Q: The target is a DUF3461 family protein from Neptunomonas.
Target sequence: MPDFPNLAAMGLTDSTRISHYRLAEKESETTLKIYLNDEENLPHQESHSYTFQHNTDAHSVQLPKILSELDTLTLAGSSEDKQQLLIDELEKLEQVMSAKISELKDDLKRIA
Starting binder: SSEKDELKEILKILRAEFVAELARILRRLLDSSDGGSESGIKILRKMISIYNKFDSEFRELLNQ

This is the structural model for those sequences.
Amino acid sequence: MPDFPNLAAMGLTDSTRISHYRLAEKESETTLKIYLNDEENLPHQESHSYTFQHNTDAHSVQLPKILSELDTLTLAGSSEDKQQLLIDELEKLEQVMSAKISELKDDLKRIA
Amino acid sequence: SSEKDELKEILKILRAEFVAELARILRRLLDSSDGGSESGIKILRKMISIYNKFDSEFRELLNQ
Repeated sequence: MPDFPNLAAMGLTDSTRISHYRLAEKESETTLKIYLNDEENLPHQESHSYTFQHNTDAHSVQLPKILSELDTLTLAGSSEDKQQLLIDELEKLEQVMSAKISELKDDLKRIA
Repeated sequence: SSEKDELKEILKILRAEFVAELARILRRLLDSSDGGSESGIKILRKMISIYNKFDSEFRELLNQ
């Protein structure tokens, strides 16, 4: 069984690509827009839109299940990506600072 | 000498930029829900280690 059967039923079988989602409420329908990770795809991120009419089982039964799966998926993936991004930034800062400090030390020794 | 004074001014600017970059990373960690998690604590510990390392370097070089 797929880990996210409601997303799979919509055709989203590669859940690792999902970045986040947004909801747009209108008079008679709700639009779900799911954004995908494409490496360095800014400012136009790939997305898929799905419309759910308010007087349907798709809106009242299926959409809440889809949203529950999306929340589970995006919170976990977002947390892991954020942690790794912070670690990468710290390592880069340390490397840059080490290089700049070493250069300044050499310059100070040269003029002494 | 004026050259030494110029290098020390560059060092003061570098120190300010370093502290500012650490503060931005700390703010991003605290804005996430992971700041109190085991992973967040490891990131914070790494930040403290980096700060202490270069704080020692800056104090040494600026006091020459």
The structures and binding effects discussed here are all computed, not measured. The first candidate combines K4Y and E57D, one change on each of the binder's two helices. How does it compare with the starting design?

A: There is essentially no predicted difference, so the starting design remains the baseline. Binder Lys4 rests on the target's Ile111; Tyr4 shifts to Leu108. Glu57 sits against Ile101 and forms a salt bridge with Lys105, and Asp57 keeps both contacts, probably because it keeps the negative charge. Elsewhere, binder Glu3 loses its salt bridge with target Arg110, without a visible penalty overall.

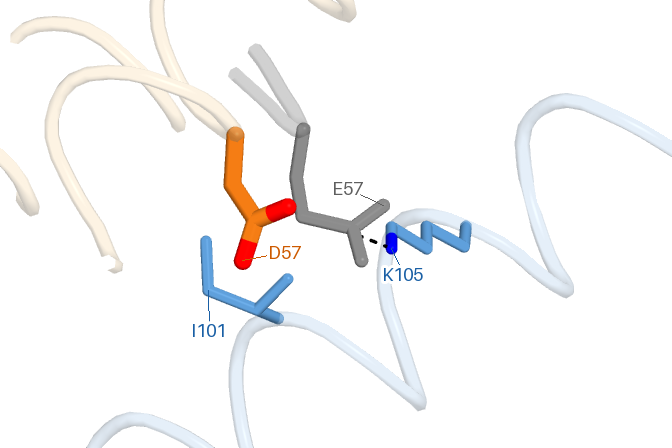
Close-up of E57D, with the old side chain in gray, the new one in orange and the target's Ile101 and Lys105 in blue. Each close-up shows one of several predicted models, with close polar atoms joined by dashes; some don't hold up in repeat predictions, and the text doesn't count them.

Q: The next candidate makes two changes on helix 2, R45E and F54T. Arg45 has no steady contact with the target, while Phe54 lies against Glu94, Met97, Ser98 and Ile101. What happens?

A: The modelled interface deteriorates, and the baseline stays. Glu45 still has no steady contact. Thr54 only grazes Met97 and Ile101, having lost Glu94 and Ser98. Binder Glu3 also loses Arg110, and Glu57 loses both Ile101 and Lys105. A likely reason is that threonine is too small to cover the surface the phenylalanine ring covered, though the two changes were not separated.

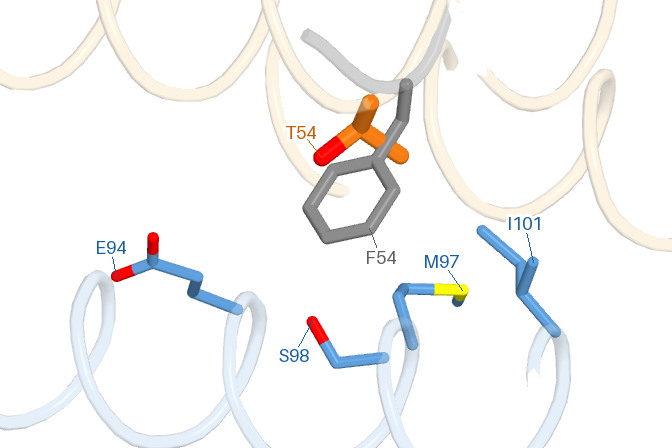
Close-up of F54T beside the target's Glu94, Met97, Ser98 and Ile101.

Q: What about K4Y again, this time with L11M, E21D and F58L? In the baseline, Leu11 packs against Leu104, Glu21 against Leu93, and Phe58 against Met97 and Ile101.

A: The predicted effect is strongly negative, and the baseline is unchanged. The model cannot place this binder reliably, so there are no new contacts to compare. K4Y was neutral beside E57D, which makes it an unlikely sole culprit. Replacing Phe58 with leucine removes an aromatic ring from the Met97 and Ile101 surface, which may contribute, but nothing isolates it.

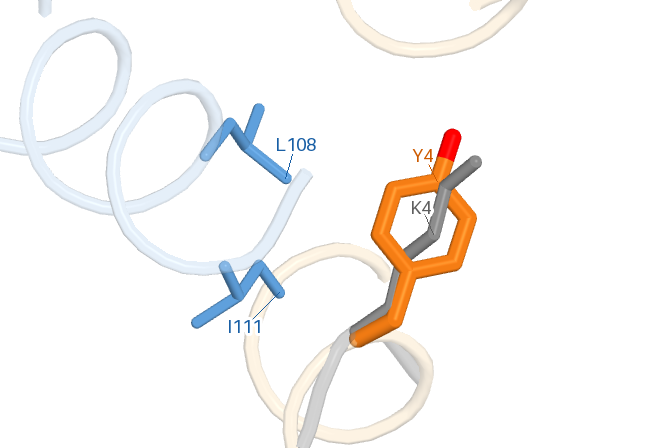
Close-up of K4Y, with the variant laid onto the earlier design's pose, near the target's Leu108 and Ile111.

Q: Consider R15E, D34N, F54N and R59E together. Arg15 and Arg59 have no steady target contact, Asp34 in the loop hydrogen-bonds to Ser79, and Phe54 is the helix 2 aromatic already described.

A: The modelled interface deteriorates severely, and the baseline holds. No trustworthy placement emerges, so the fate of each contact is unknown. Asn54 is polar and smaller than phenylalanine, a plausible poor match for Met97 and Ile101. The share of blame owed to the other three changes remains open.

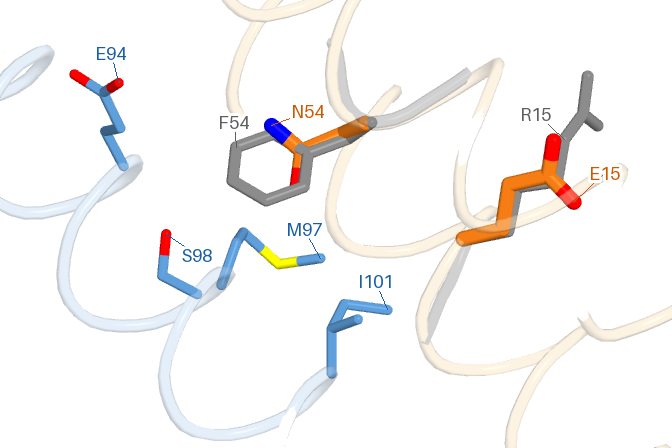
Close-up of F54N and R15E, with the variant laid onto the earlier design's pose, near the target's Glu94, Met97, Ser98 and Ile101.

Q: Next come E3R, near the start of helix 1, and I43M, on helix 2. Glu3 pairs with target Arg110 and touches Ile111; Ile43 packs on Gln83, Leu86 and Ile87. What is the prediction?

A: A strongly negative effect, so the baseline stays. Arg3 still touches Ile111 but no longer has a salt bridge with Arg110, as expected when two positive charges meet. Met43 keeps Leu86 and Ile87 and exchanges Gln83 for Leu90. Binder Lys4 loses Ile111 and Glu57 loses Ile101. These modest shifts do not fully explain so large a drop.

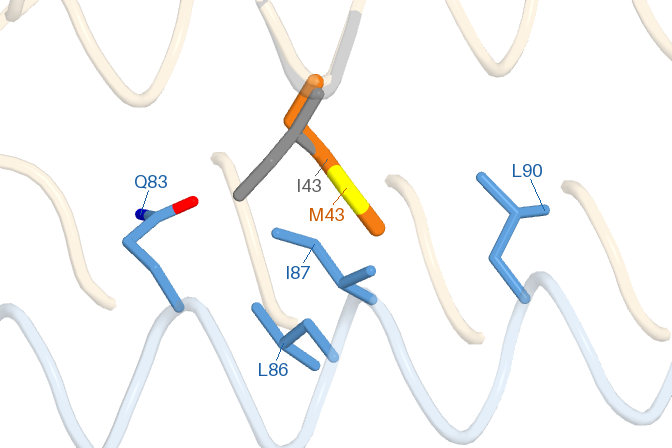
Close-up of I43M, with the old binder laid onto the new pose, near the target's Gln83, Leu86, Ile87 and Leu90.

Q: The following candidate has F18I, L29V, D34E and F58V. Phe18 packs on Leu93 and Met97, Leu29 on Leu86, and Phe58 on Met97 and Ile101, while Asp34 bonds to Ser79. How does it fare?

A: Much worse by prediction, leaving the baseline in place. The binder's position is again too uncertain to read contacts from. Three of the changes shrink oily side chains that cover the target's helices, so lost packing is a reasonable suspicion. Which change matters most cannot be told.

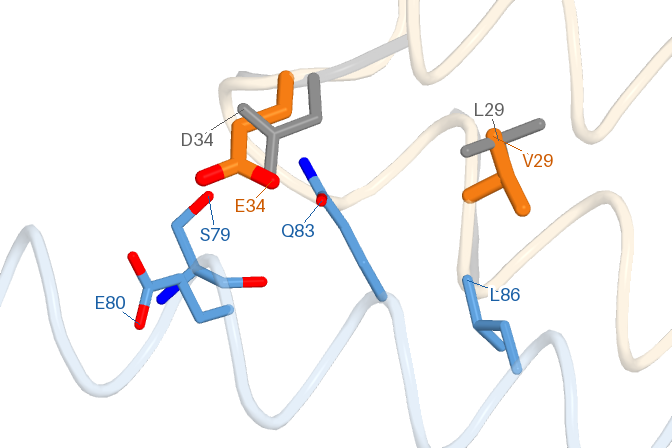
Close-up of D34E and L29V, with the variant laid onto the earlier design's pose, near the target's Ser79, Glu80, Gln83 and Leu86.

Q: Now K4R, D34S, M47A and L61G. Met47 packs on Leu90, and Leu61, near the end of helix 2, covers Ile101, Lys105 and Leu108.

A: The modelled interface deteriorates, though this time the pose is readable; the baseline stays. Arg4 makes only faint contact with Leu108, Ile111 and Ala112. Ser34 loses the hydrogen bond to Ser79 and just reaches Gln83. Ala47 still meets Leu90, and binder Lys46 gains Glu91. Gly61 touches nothing steadily, which is unsurprising for a residue without a side chain and may be an important part of the loss.

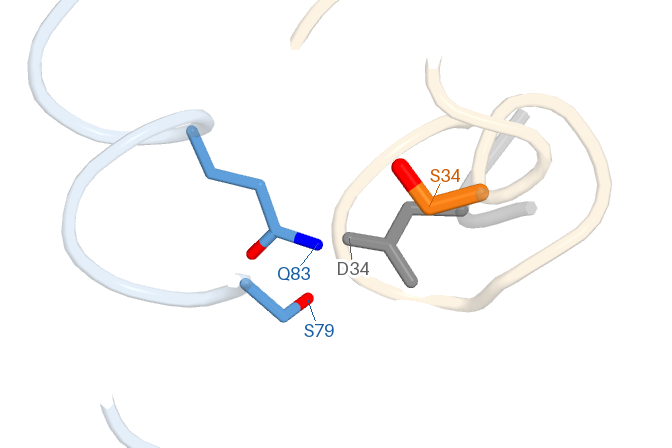
Close-up of D34S near the target's Ser79 and Gln83.

Q: The next set is L7T, E21R, S39T and D55K. Leu7 packs on Asp107 and Leu108, Glu21 on Leu93, and Ser39 on Gln83; Asp55 has no steady contact. Where does that lead?

A: The modelled interface improves, and all four changes enter the new baseline. Arg21 keeps Leu93 and adds packing and a salt bridge with target Glu25, a sensible match of opposite charges. Binder Glu17 now reaches His54, Met97 and Lys100, the last through a salt bridge. Thr7 keeps only Leu108, Thr39 keeps Gln83, and Lys55 remains without steady contact. There are costs: Glu3 loses Arg110, Lys4 loses Ile111, and Ile43 loses Leu86. The gain belongs to the set, since no change was tested alone.

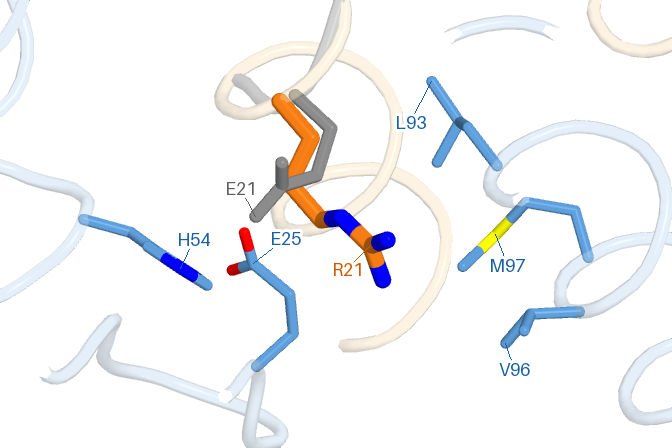
Close-up of E21R, with the old binder laid onto the new pose, near the target's Glu25, His54, Leu93, Val96 and Met97.

Q: Against that baseline, try L14K and A20G, both on helix 1. Leu14 packs on Met97 and Lys100, and Ala20 on His54.

A: The predicted effect is strongly negative, and the baseline does not move. The model gives no dependable placement. Lys14 would bring a positive charge towards target Lys100, where an oily leucine sat before, so repulsion is one possible reason. A20G was not separated from it.

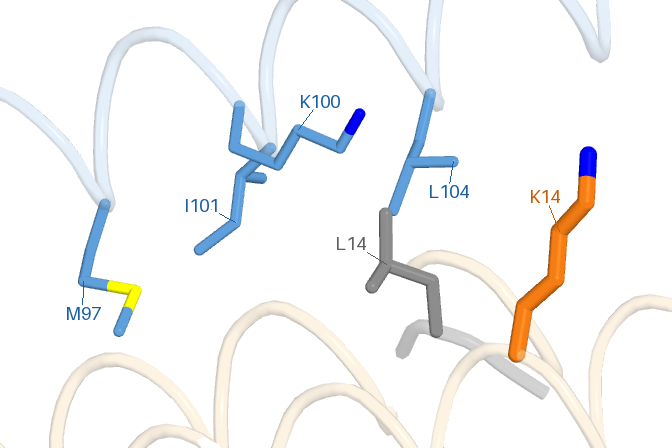
Close-up of L14K near the target's Met97, Lys100, Ile101 and Leu104.

Q: What if two helix 1 arginines become acids, R21E and R28E? Arg21 pairs with Glu25. Arg28 has salt bridges with Asp71 and Glu89, a hydrogen bond to Tyr21, and packing on Pro64, Leu67 and Leu86.

A: The modelled interface deteriorates drastically, so both arginines stay in the baseline. The predicted pose is no longer reliable. Each change would set a negative charge near acidic target residues, and like charges repel. Because Glu21 was present in the starting design, R28E may be the heavier burden, but the pair was only tested together.

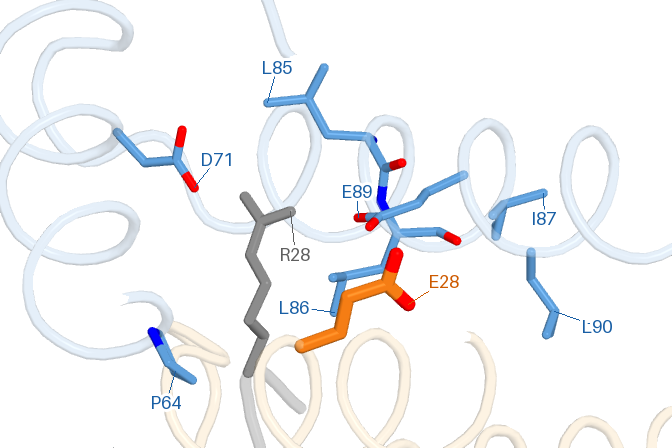
Close-up of R28E, with the variant laid onto the earlier design's pose, near the target's Pro64, Asp71, Leu85, Leu86, Ile87, Glu89 and Leu90.

Q: And R21S with R24S? Arg24 has salt bridges with Glu25 and Glu89, hydrogen bonds to Thr30 and His59, and packing on His59, Leu63 and Pro64.

A: The predicted effect is negative, and the baseline stays. Ser21 keeps Leu93 but loses Glu25, while Ser24 has no steady contact at all. Binder Glu17 also loses Glu27, His54 and Met97, against one gain, Phe58 on Met97. Serine is short and uncharged, so it probably cannot replace arginine's reach to these acids.

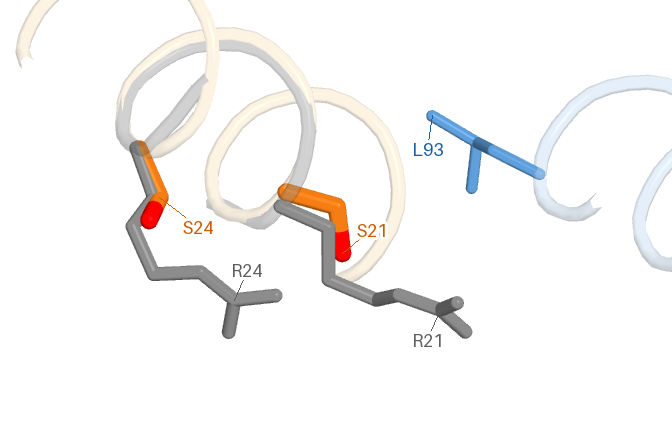
Close-up of R24S and R21S, with the old binder laid onto the new pose, near the target's Leu93.

Q: The next candidate carries R21L, S32E, I50H and E57G. Ser32 in the loop lacks steady contact, Ile50 packs on Leu90 and Glu94, and Glu57 pairs with Lys105.

A: By prediction it is far worse, and the baseline remains. No confident arrangement is found, so the new contacts are unknown. Leu21 and Gly57 both lack the charge that served a salt bridge, which could weaken the interface. The roles of Glu32 and His50 cannot be disentangled.

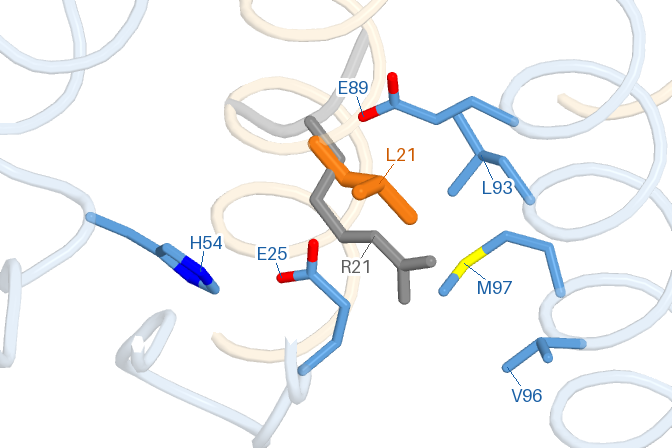
Close-up of R21L, with the variant laid onto the earlier design's pose, near the target's Glu25, His54, Glu89, Leu93, Val96 and Met97.

Q: How about E3K, I13V, F18V and E57M? Glu3 touches Ile111, Ile13 touches Glu27, and Phe18 covers Leu93 and Met97.

A: The modelled interface deteriorates, and the baseline is kept. Lys3 and Val13 hold their predecessors' contacts. Val18 keeps Met97 but loses Leu93, perhaps because it is smaller. Met57 swaps the Lys105 salt bridge for packing on Ile101, and binder Glu17 loses its salt bridge with Lys100. Gains by Thr7 on Leu104 and Lys53 with Ser98 do not compensate.

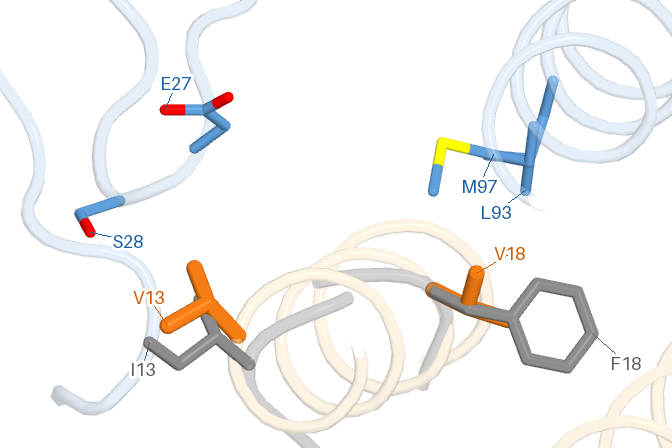
Close-up of F18V and I13V near the target's Glu27, Ser28, Leu93 and Met97.

Q: Then E17D and D31P, in helix 1. Glu17 packs on Glu27, His54 and Met97 and pairs with Lys100; Asp31 lightly touches Pro64.

A: This one is predicted to be worse, so the baseline stands. Asp17 holds His54, now with a hydrogen bond, but loses Glu27, Met97 and the Lys100 salt bridge, plausibly because its side chain is shorter. Pro31 has no steady contact. Binder Ala20 loses His54 and Arg24 loses its packing on His59, while the backbone of Arg28 gains a hydrogen bond to Lys82.

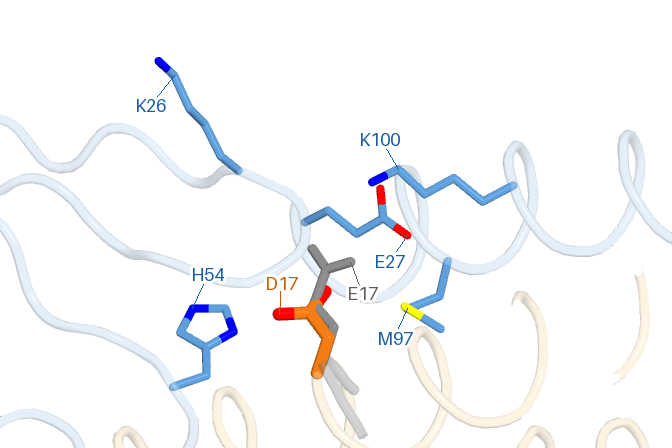
Close-up of E17D near the target's Lys26, Glu27, His54, Met97 and Lys100.

Q: What does the model make of I10T, R21Q, K53P and E57Y? Ile10 packs on Leu104, and Lys53 has a salt bridge with Glu94.

A: The predicted effect is strongly negative, with no change to the baseline. The complex cannot be placed with confidence. Proline tends to disrupt a helix, so K53P is a natural suspect, as well as removing the charge that met Glu94. The other three changes also alter contact residues, so the cause stays unresolved.

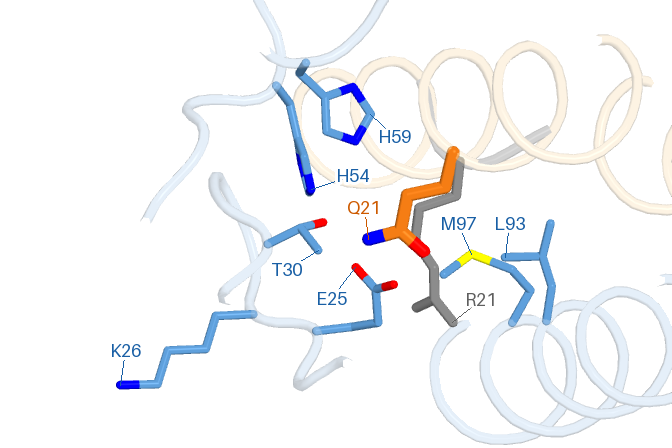
Close-up of R21Q, with the variant laid onto the earlier design's pose, near the target's Glu25, Lys26, Thr30, His54, His59, Leu93 and Met97.

Q: Next, F18L and S32I: one change on the helix 1 face over Leu93 and Met97, the other in the loop, where Ser32 has no steady contact.

A: The modelled interface improves, and both changes join the baseline. Leu18 retains Leu93 and Met97. Ile32 now packs on Ser79, Lys82 and Gln83, probably because its larger, oily side chain offers more surface than serine. Thr7 also gains Leu104, Ile25 gains Leu86, and Asp31 gains a hydrogen bond to Ser68. The contacts point towards S32I, but the changes were tested as a pair.

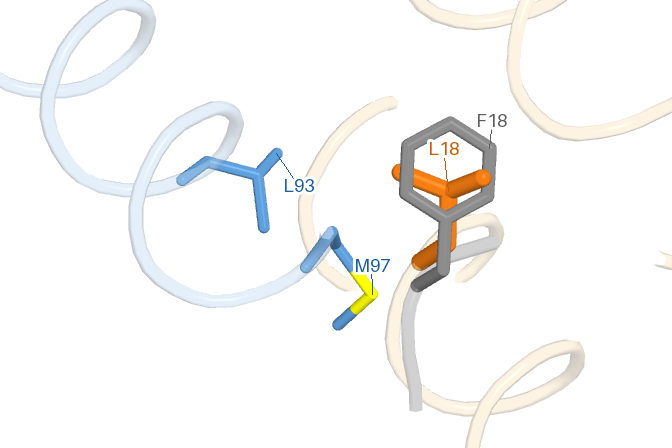
Close-up of F18L near the target's Leu93 and Met97.

Q: Against this newer baseline, consider L11V, L14I, R21L and M47G. Leu11 packs on Leu104, Leu14 on Met97 and Lys100, Arg21 on Glu25 and Leu93, and Met47 on Leu90.

A: The modelled interface deteriorates severely, and the baseline stays as it was. The pose is too uncertain to show what replaces the old contacts. Gly47 removes a side chain and Leu21 removes a charge, so lost packing and a lost salt bridge may both contribute. Their separate weights are unknown.

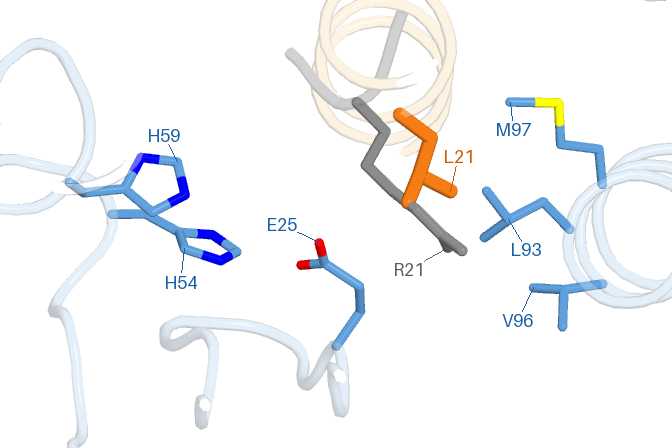
Close-up of R21L near the target's Glu25, His54, His59, Leu93, Val96 and Met97.

Q: Which design is the overall best, and what does it carry?

A: It is the baseline formed by F18L and S32I on top of L7T, E21R, S39T and D55K. Its interface is predicted to be far better than the starting design's.
Final design: SSEKDETKEILKILRAELVARLARILRRLLDISDGGSETGIKILRKMISIYNKFKSEFRELLNQ

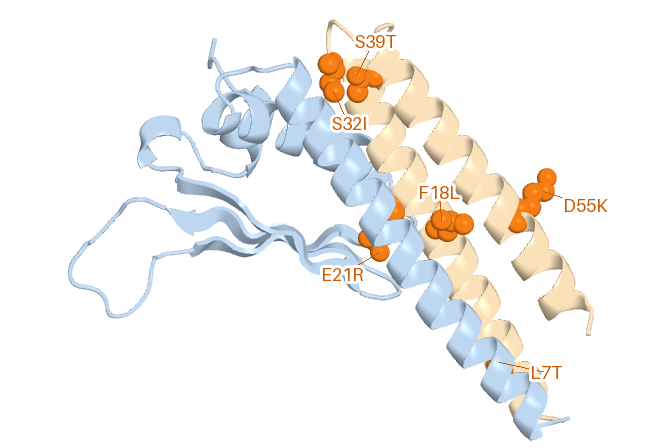
The whole final complex, with the target in pale blue, the binder in pale orange and the side chains that differ from the start as orange spheres.

Q: What, then, does this target want from a binder?

A: The predictions favor two helices with an oily core and well-placed charges. On helix 1, Leu11 and Leu14 cover Leu104, Met97 and Lys100, and position 18 suits leucine or phenylalanine; isoleucine and valine there appeared only in losing sets. On helix 2, Met47, Ile50, Phe54, Phe58 and Leu61 cover the stretch from Leu90 to Leu108. Threonine and asparagine at 54, and leucine and valine at 58, all came in losing sets. In the loop, isoleucine at 32 is favored.

Around the target's acids Glu25, Asp71 and Glu89, arginines at 21, 24 and 28 look valuable. Near its lysines, acids suit the binder: Glu17 for Lys100, and Glu57 for Lys105, where aspartate also serves. The Glu3 pairing with Arg110 seems dispensable, since the design improved without it.

The predictions advise against acids at 28, lysine at 14, small or polar replacements in the oily core, and proline or glycine within the helices. Most of these warnings come from combined changes, so they are leads rather than settled rules.